Reshaping a nanobody against a polyketide cyclase

The surface this nanobody covers is mostly a set of strands, mixing aromatic, aliphatic and charged side chains, on a polyketide cyclase from Desulfobacula sp. The sequence shown may be just one domain of that protein. Every structure and outcome here is a computed prediction, with no measured affinity behind it.

Target: MILPFDDFLNKKNLYRFNSSFNIDAPLELIWNELINYKKWPDWCKGLQRIEPLDQFDHLQKGNNIRSVWKGALPYTIVVDAVVRDFIQYSFLSFAVTGDLYGEGRCYFLPSRDNTIINFIWNVSPTKLWMKMSSPFARSVFIENHDQIVEQAVTGFTRRIEQKLGFFMLNNLL

Starting nanobody: QVQLQESGGGLVQAGGSLRLSCAVSGITISNAFMYWYRQAPGKQRELVAIITDGGDTNYADSAKGRFTISRDNTKNTVYLQMDNLKPEDTAVYYCNADEEWDFYWGQGTQVTVSS

Backbone model:
């Protein structure tokens, strides 16, 4: 059950993250790697554990996944994500519960030999919501989140480059 | 209730131009990311253009150099200027508004480009 915060607390502990990533690879490769969530531990440093709470092997509408995340700070974040909308090669959205409450959306734009991904992520911490109301606690949360995302994007980009043989192609010009 | 109403579609000859509009009611688009998608017959819906709340734009390869997305926050409206249209641009065009906790799809407007 998603626990609603009152309007006052929600306004103080609401975090909106907007990120845009440019990955030098065709959209279909990026999409196919991304939806294979069981392989995420192979490239995603901050991801400690991921497992389905259902029988699905790849991201798809209705897929319910538990994941455990850790940044540099001495705590973990455990979330359950449910895929809501799923438009192959174009868009996916998900709802999140657990240590975070919220929802996210990914928009995929093919651009010749690269792909632009817009990631919009709106969340409220549920486990530490009272302690996260101060400016210091808010800053710590944002920095830890940004580190986890940066590590994930870096790891994903490296995995995609390996699959494309990107360095060999550049050397063979 | 939030409503996205696309307009400006129609029949046009190859090489022509159309300007699509997406009039939004029920929310303010000033803090929204706005998107144009299209879906050709028998194909999957695909993203064509992005404009952020700060006005930064991005385009799919099929649209780059020919399409221009823009926003007018005072009219709560997003536009897609489509120039040098080709038959392969024939599709239903949808706008999407992504605002804070939710996102919304329009009903679509048909664009048909004859050869």
């Amino acid at each position: 059950m998603i626990l609603p915060f009152d309007d006052f607390l929600n306004k103080k502990n609401l975090y909106r993250f907007n990120s845009s990533f440019n990955i030098d690879a065709p959209l279909e490769l990026i999409w196919n790697e991304l939806i294979n969530y069981k392989k995420w531990p192979d490239w995603c440093k901050g991801l400690q554990r991921i497992e389905p709470l259902d029988q699905f092997d790849h991201l798809q509408k209705g897929n319910n996944i538990r994941s455990v995340w850790k940044g540099a700070l001495p705590y973990t974040i455990v979330v359950d994500a449910v895929v809501r909308d799923f438009i192959q090669y174009s868009f996916l959205s998900f709802a999140v519960t657990g240590d975070l409450y919220g929802e996210g959306r990914c928009y995929f734009l093919p651009s010749r030999d690269n792909t632009i991904i817009n990631f919009i992520w709106n969340v409220s911490p549920t486990k530490l919501w009272m302690k996260m109301s101060s400016p210091f606690a808010r800053s710590v949360f944002i920095e830890n989140h940004d580190q986890i995302v940066e590590q994930a994007v870096t790891g994903f980009t490296r995995r995609i480059e390996q699959k494309l043989g990107f360095f060999m192609l550049n050397n063979l010009l | 209730q939030v409503q996205l109403q696309e307009s400006g579609g129609g029949l046009v000859q190859a090489g022509g131009s159309l300007r699509l509009s997406c009039a939004v009611s029920g929310i303010t688009i000033s803090n929204a990311f706005m998107y144009w998608y299209r879906q050709a017959p028998g194909k999957q819906r695909e993203l064509v253009a992005i404009i952020t709340d700060g006005g930064d734009t991005n385009y799919a390869d099929s649209a780059k150099g020919r399409f221009t997305i823009s926003r007018d926050n005072t009219k709560n409206t997003v536009y897609l200027q489509m120039d040098n249209l080709k038959p392969e641009d024939t599709a239903v065009y949808y706008c999407n508004a992504d605002e804070e906790w939710d996102f919304y799809w329009g009903q679509g407007t048909q664009v048909t480009v004859s050869s």

Residues are numbered sequentially along each chain, without an antibody numbering scheme. Every substitution is in the binder, and each step is made on, and compared with, the current lead, initially the starting nanobody.

Q: Is predicted binding lower or higher after N96L?

A: Lower. The binder's Asn96, in CDR3, hydrogen bonds to the target's Tyr107. Leucine is similar in size but cannot make that bond, which may explain the loss. The variant has no reliable pose, so its contacts are unknown. The starting design stays.

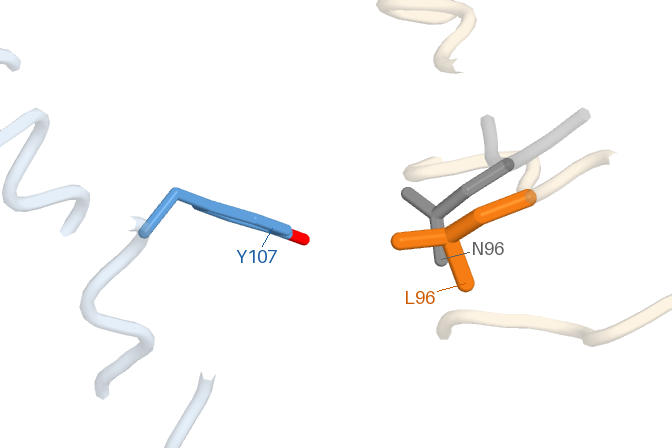
N96L beside the target's Tyr107, with the old side chain gray, the new one orange and target residues blue. Only one of the repeated predictions is pictured each time, with dashes for its possible hydrogen bonds; only those that persist from model to model count as bonds in the text.

Q: Does N31E hurt the binder's predicted binding?

A: Yes, it does. The binder's Asn31, in CDR1, has no consistent contact with the target, yet adding a negative charge there leaves the docking uncertain. The contacts do not explain this, and Asn31 is kept.

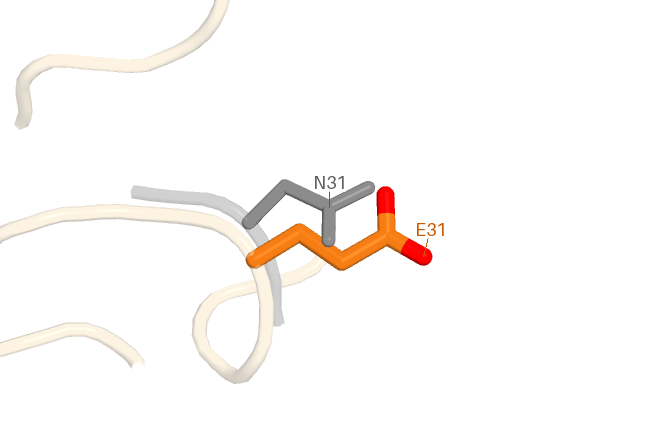
N31E, with no target residue near enough to be drawn.

Q: Does D102N leave modelled binding intact?

A: No, it impairs it severely, and no dependable pose emerges. The binder's Asp102, in CDR3, only grazes the target's Glu103 and Arg105. Asparagine keeps the shape but removes the charge, so attraction to Arg105, or a role in shaping the loop, may matter more than the light contact suggests.

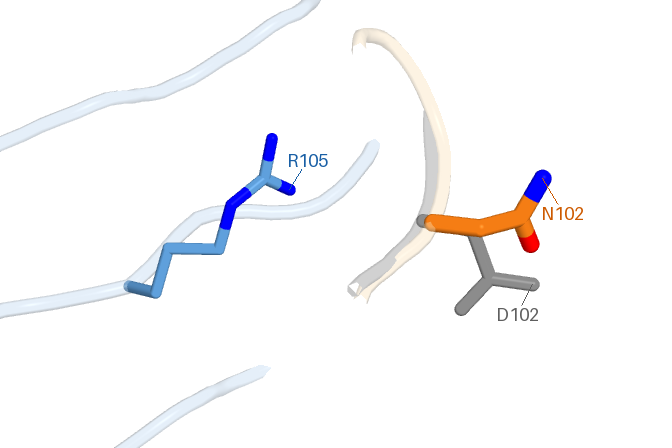
D102N near the target's Arg105.

Q: Is computed binding lower or higher after Y35W + N96V?

A: Much lower. Both binder residues meet the target's Tyr107: Tyr35 of CDR1 rests against it and Asn96 hydrogen bonds to it. Tryptophan adds bulk and valine removes the polar group. The variant cannot be placed with confidence, and either substitution could be responsible.

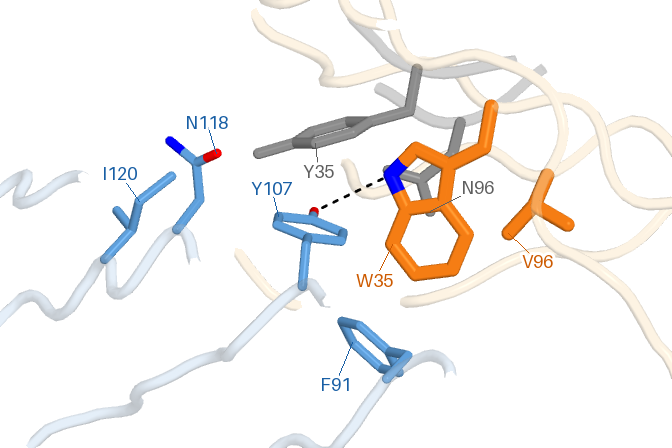
Y35W + N96V among the target's Phe91, Tyr107, Asn118 and Ile120.

Q: Is D102L expected to hurt binding?

A: Yes, badly. A hydrophobic leucine replaces the binder's aspartate at the fringe of the target's Glu103 and Arg105, and the pose becomes uncertain. Since asparagine also fares poorly, the shared loss of negative charge is a plausible cause.

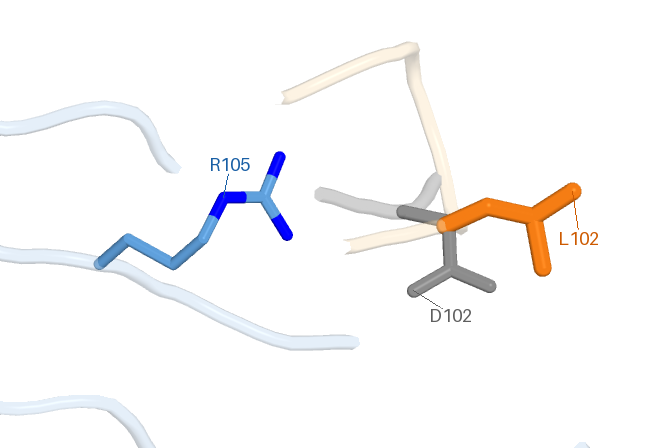
D102L near the target's Arg105.

Q: Does N31S + Y35W leave predicted binding intact?

A: No, it greatly impairs it, leaving no trustworthy pose. The binder's Asn31 has no stable target contact to lose, while its Tyr35 lies against the target's Tyr107. Tryptophan may be too large there, but it is never tested alone, and position 31 has already proved sensitive. The starting design remains the current lead.

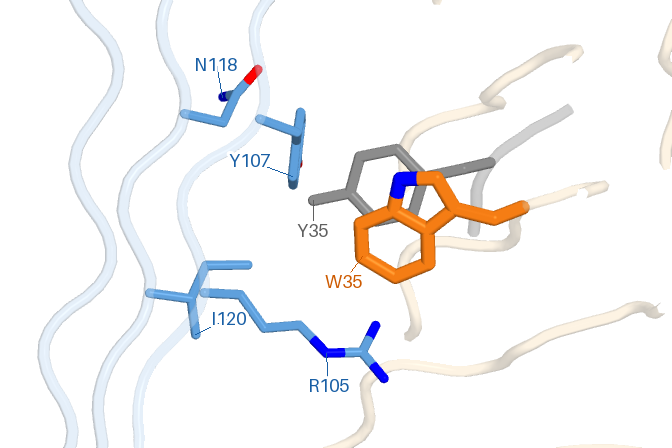
Y35W with the target's Arg105, Tyr107, Asn118 and Ile120.

Q: Is modelled binding lower or higher after W101D?

A: Higher. The binder's Trp101, in CDR3, lies against the target's Leu14, Gly102 and Glu103. Aspartate gives up that packing and forms a salt bridge with the target's Arg16, suggesting that this edge rewards charge pairing more than bulk.

Elsewhere, the binder's Asp102 gains a backbone hydrogen bond to the target's Arg105, while binder residues Phe33 and Asp98 lose their packing against the target's Ile120 and Arg105, respectively. W101D is carried forward in the current lead.

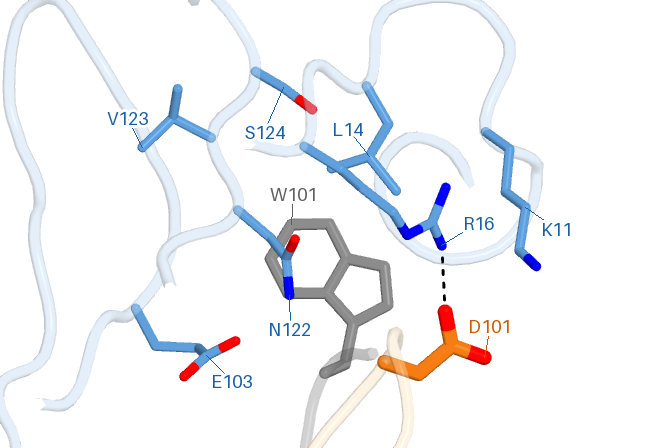
W101D with target residues including Leu14, Arg16, Glu103 and Asn122.

Q: Does Y35R + N96G hurt computed binding?

A: Yes, greatly. In the current lead, the binder's Tyr35 and Asn96 both sit against the target's Tyr107, with Asn96 hydrogen bonded to it and Tyr35 to the target's Asn118. Arginine trades a ring for a flexible positive chain, and glycine removes a side chain altogether. Together they probably dismantle this fit, though no reliable pose shows how.

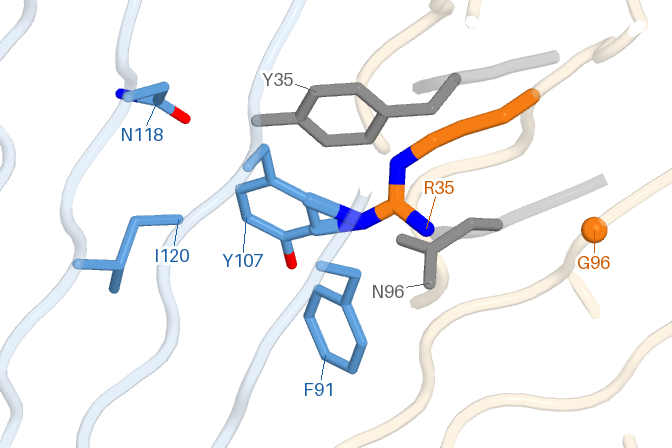
Y35R + N96G among the target's Phe91, Tyr107, Asn118 and Ile120.

Q: Is D98S + F103I predicted to leave binding intact?

A: No, binding falls sharply and the docking is unresolved. In the binder's CDR3, Asp98 forms a salt bridge with the target's Arg105, hydrogen bonds to Tyr107 and touches Ile120. The binder's Phe103 covers the target's Phe91, Ser93 and Arg105. Serine removes the charge and isoleucine the flat ring, and this step cannot separate their effects.

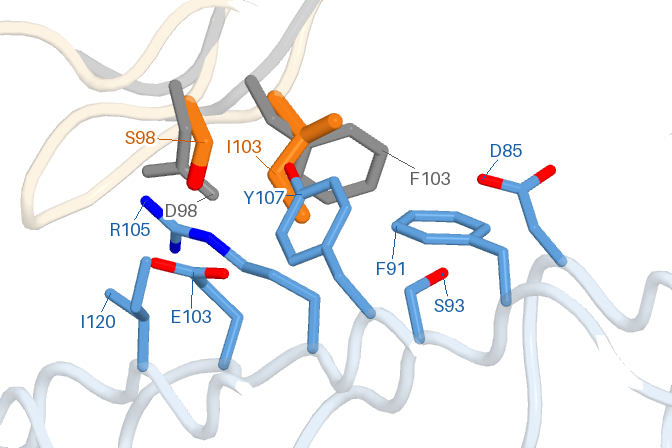
D98S + F103I laid onto the earlier pose, with target residues including Phe91, Ser93, Arg105 and Tyr107.

Q: Is predicted binding lower or higher after D98A?

A: Far lower, with no convincing pose. This step isolates the binder's Asp98. Alanine can neither pair with the target's Arg105 nor hydrogen bond to its Tyr107, so the carboxylate looks like an anchor of the interface.

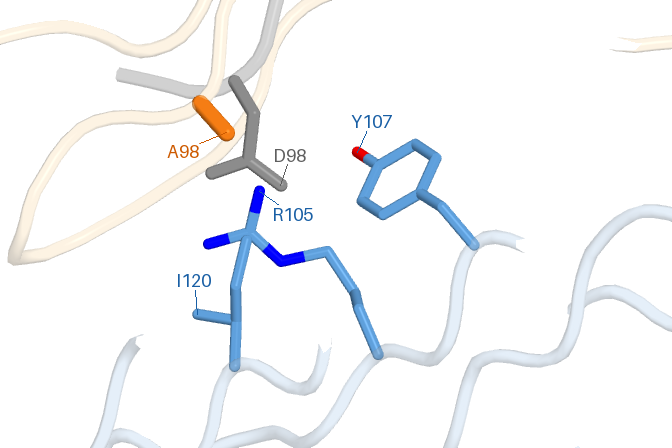
D98A with the target's Arg105, Tyr107 and Ile120.

Q: Does Y35F + D98I hurt modelled binding?

A: Yes, severely, and the placement is again uncertain. Phenylalanine keeps the ring of the binder's Tyr35 but lacks the hydroxyl to bond with the target's Asn118. Isoleucine offers no charge for the target's Arg105. Given D98A, losing the aspartate could suffice, so the hydroxyl's value remains open. The W101D design is still the current lead.

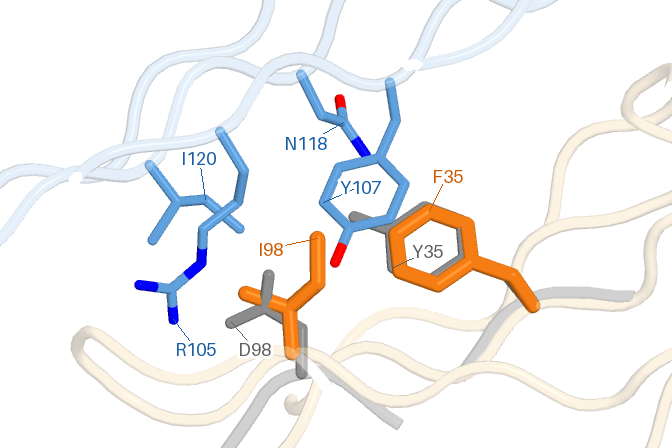
Y35F + D98I laid onto the earlier pose, with the target's Arg105, Tyr107, Asn118 and Ile120.

Q: Does E100G leave computed binding intact?

A: Yes, and it improves it greatly. The binder's Glu100, in CDR3, leans on the target's Arg16 and forms a salt bridge with it, while its backbone hydrogen bonds to the target's Asn122. Glycine loses the Arg16 contacts, but its backbone bonds to both Arg105 and Asn122. The binder's Asp101 also gains a backbone bond to Asn122, and its Ala60 now touches the target's Pro110.

Glycine's small size and flexibility probably let the loop settle against the strands, while Asp101 still pairs with Arg16. E100G joins W101D in the current lead.

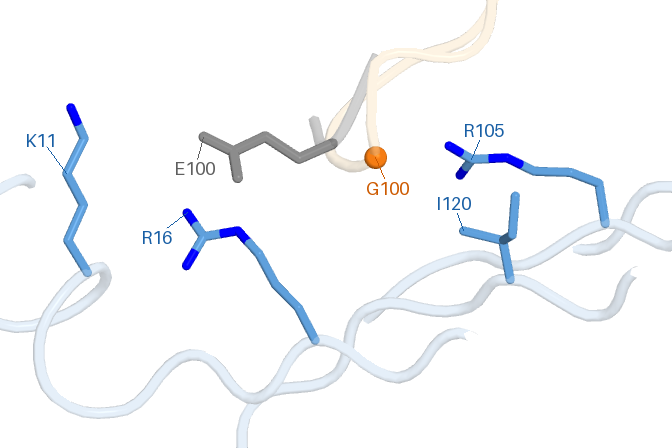
E100G with the target's Lys11, Arg16, Arg105 and Ile120.

Q: Is expected binding lower or higher after G100E + D101F?

A: Much lower. The binder's Gly100 and Asp101 both make backbone bonds to the target's Asn122, and Asp101 pairs with its Arg16. This step undoes the favorable glycine substitution and removes the aspartate's charge. Both could contribute, and there is no dependable pose to inspect.

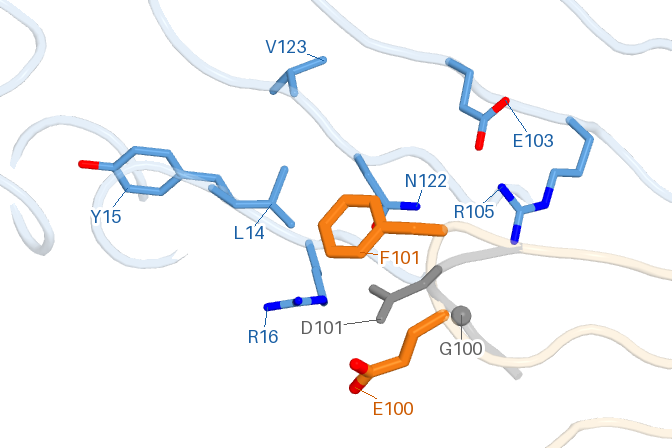
G100E + D101F laid onto the earlier pose, with target residues including Leu14, Arg16, Arg105 and Asn122.

Q: Does F103L hurt the binder's predicted binding?

A: Yes, by a wide margin. Leucine at binder position 103 still reaches the target's Phe91 and Arg105 but loses Ser93. The binder's Tyr35 and Tyr37 also lose their hydrogen bonds to the target's Asn118 and Ser90 backbone, respectively, and its Asn96 no longer nestles against Tyr107.

Regained contacts, from the binder's Phe33 to the target's Ile120 and from Asp98 to Arg105, do not compensate. The broad aromatic ring seems to help seat the wider interface, so Phe103 stays.

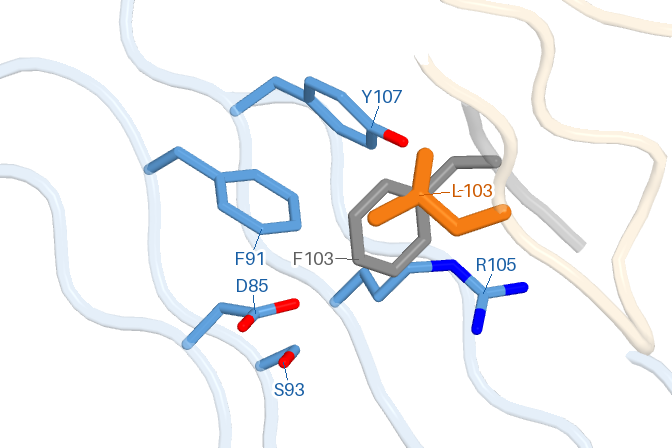
F103L with the target's Asp85, Phe91, Ser93, Arg105 and Tyr107.

Q: Does G100A leave modelled binding intact?

A: No, it impairs it. Alanine keeps the backbone bonds to the target's Arg105 and Asn122, but the binder's Asp101 loses its own bond to Asn122. Farther away, the binder's Ala60 and Asp61 lose their packing against the target's Pro110 and Ser111, respectively. Even a methyl group appears to disturb the fit that glycine allows.

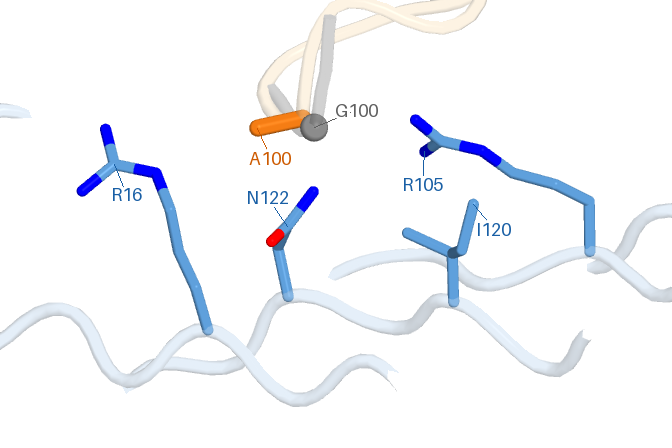
G100A with the target's Arg16, Arg105, Ile120 and Asn122.

Q: Is computed binding lower or higher after I50L + N96V?

A: Far lower, without a reliable pose. The binder's Ile50, in CDR2, rests on the target's Leu109, and leucine changes its branching. Valine at binder position 96 cannot hydrogen bond to the target's Tyr107. That loss fits every earlier replacement of Asn96, but the share due to I50L is unknown.

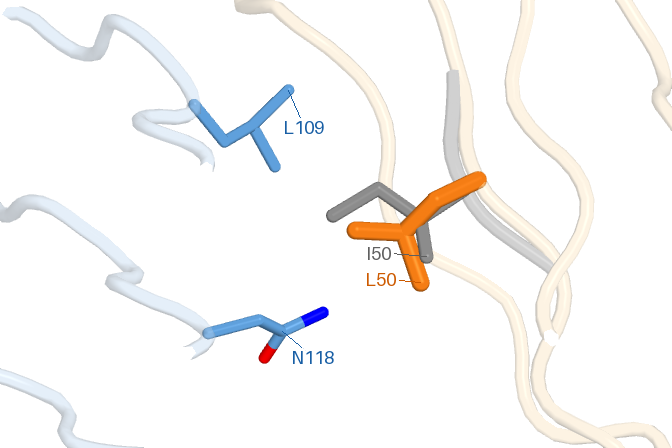
I50L laid onto the earlier pose, with the target's Leu109 and Asn118.

Q: Is D101F predicted to hurt binding?

A: Yes, it is. Phenylalanine at binder position 101 keeps the backbone bond to the target's Asn122 and settles against its Phe8 and Leu14, but gives up the Arg16 salt bridge. As with tryptophan, hydrophobic contact here seems worth less than charge pairing. The current lead remains W101D + E100G.

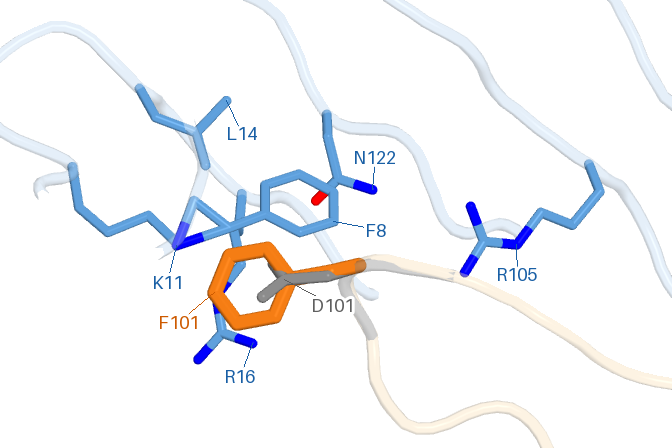
D101F with target residues including Phe8, Leu14, Arg16 and Asn122.

Q: Does F33Y + Y59L leave predicted binding intact?

A: Yes, and it improves it. The binder's Phe33, in CDR1, only brushes the target's Asn18 and Asn118, whereas tyrosine sits firmly against both. Its hydroxyl may suit these polar neighbors. At binder position 59, in CDR2, leucine skims the target's Leu109 just as tyrosine does. The visible change is at 33, but neither substitution is tested alone, and both are carried forward.

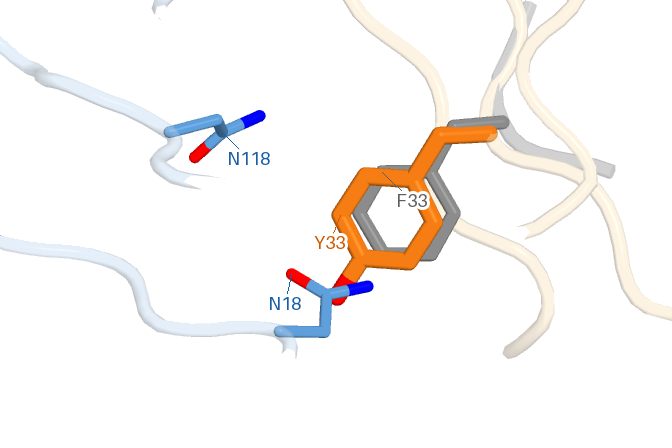
F33Y with the target's Asn18 and Asn118.

The best design overall carries F33Y + Y59L + E100G + W101D. Its modelled interface is confident, and it is predicted to bind far better than the starting nanobody.

Final nanobody: QVQLQESGGGLVQAGGSLRLSCAVSGITISNAYMYWYRQAPGKQRELVAIITDGGDTNLADSAKGRFTISRDNTKNTVYLQMDNLKPEDTAVYYCNADEGDDFYWGQGTQVTVSS

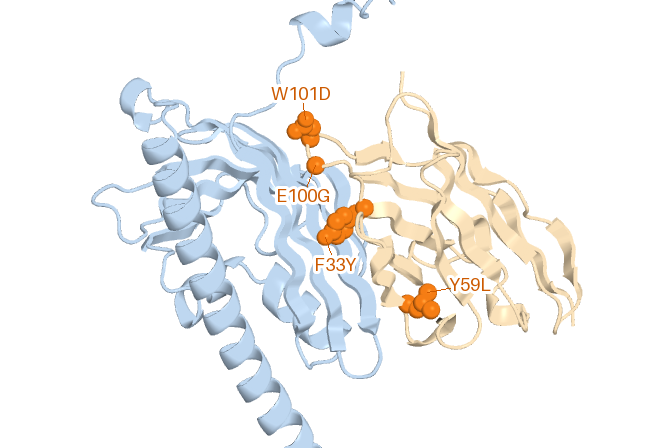
The whole final complex, with the target pale blue, the binder pale orange and side chains that differ from the start as orange spheres.

At the center of this surface, the predictions favor polar partners for the target's Arg105 and Tyr107: aspartate at binder position 98 and asparagine at 96. They favor phenylalanine at 103, over the target's Phe91 and Ser93. Tyrosine at 35 and isoleucine at 50 are worth keeping, though they are only changed alongside other residues. Framework residues, including the binder's Tyr37, Arg45, Leu47 and Asp61, extend the interface but go untested.

At the CDR3 tip, the predictions favor glycine at 100, for close backbone bonding to the target's Arg105 and Asn122, and aspartate at 101, which in the final model pairs with the target's Lys12 and Arg16. Tyrosine at 33 with leucine at 59 is favored as a pair.

The predictions argue against removing the negative charge at 98 or 102, even though the binder's Asp102 ends up near the target's like-charged Glu103. They also disfavor hydrophobic residues at 96, aromatics at 101, leucine at 103, anything larger than glycine among the residues tried at 100, and glutamate at 31.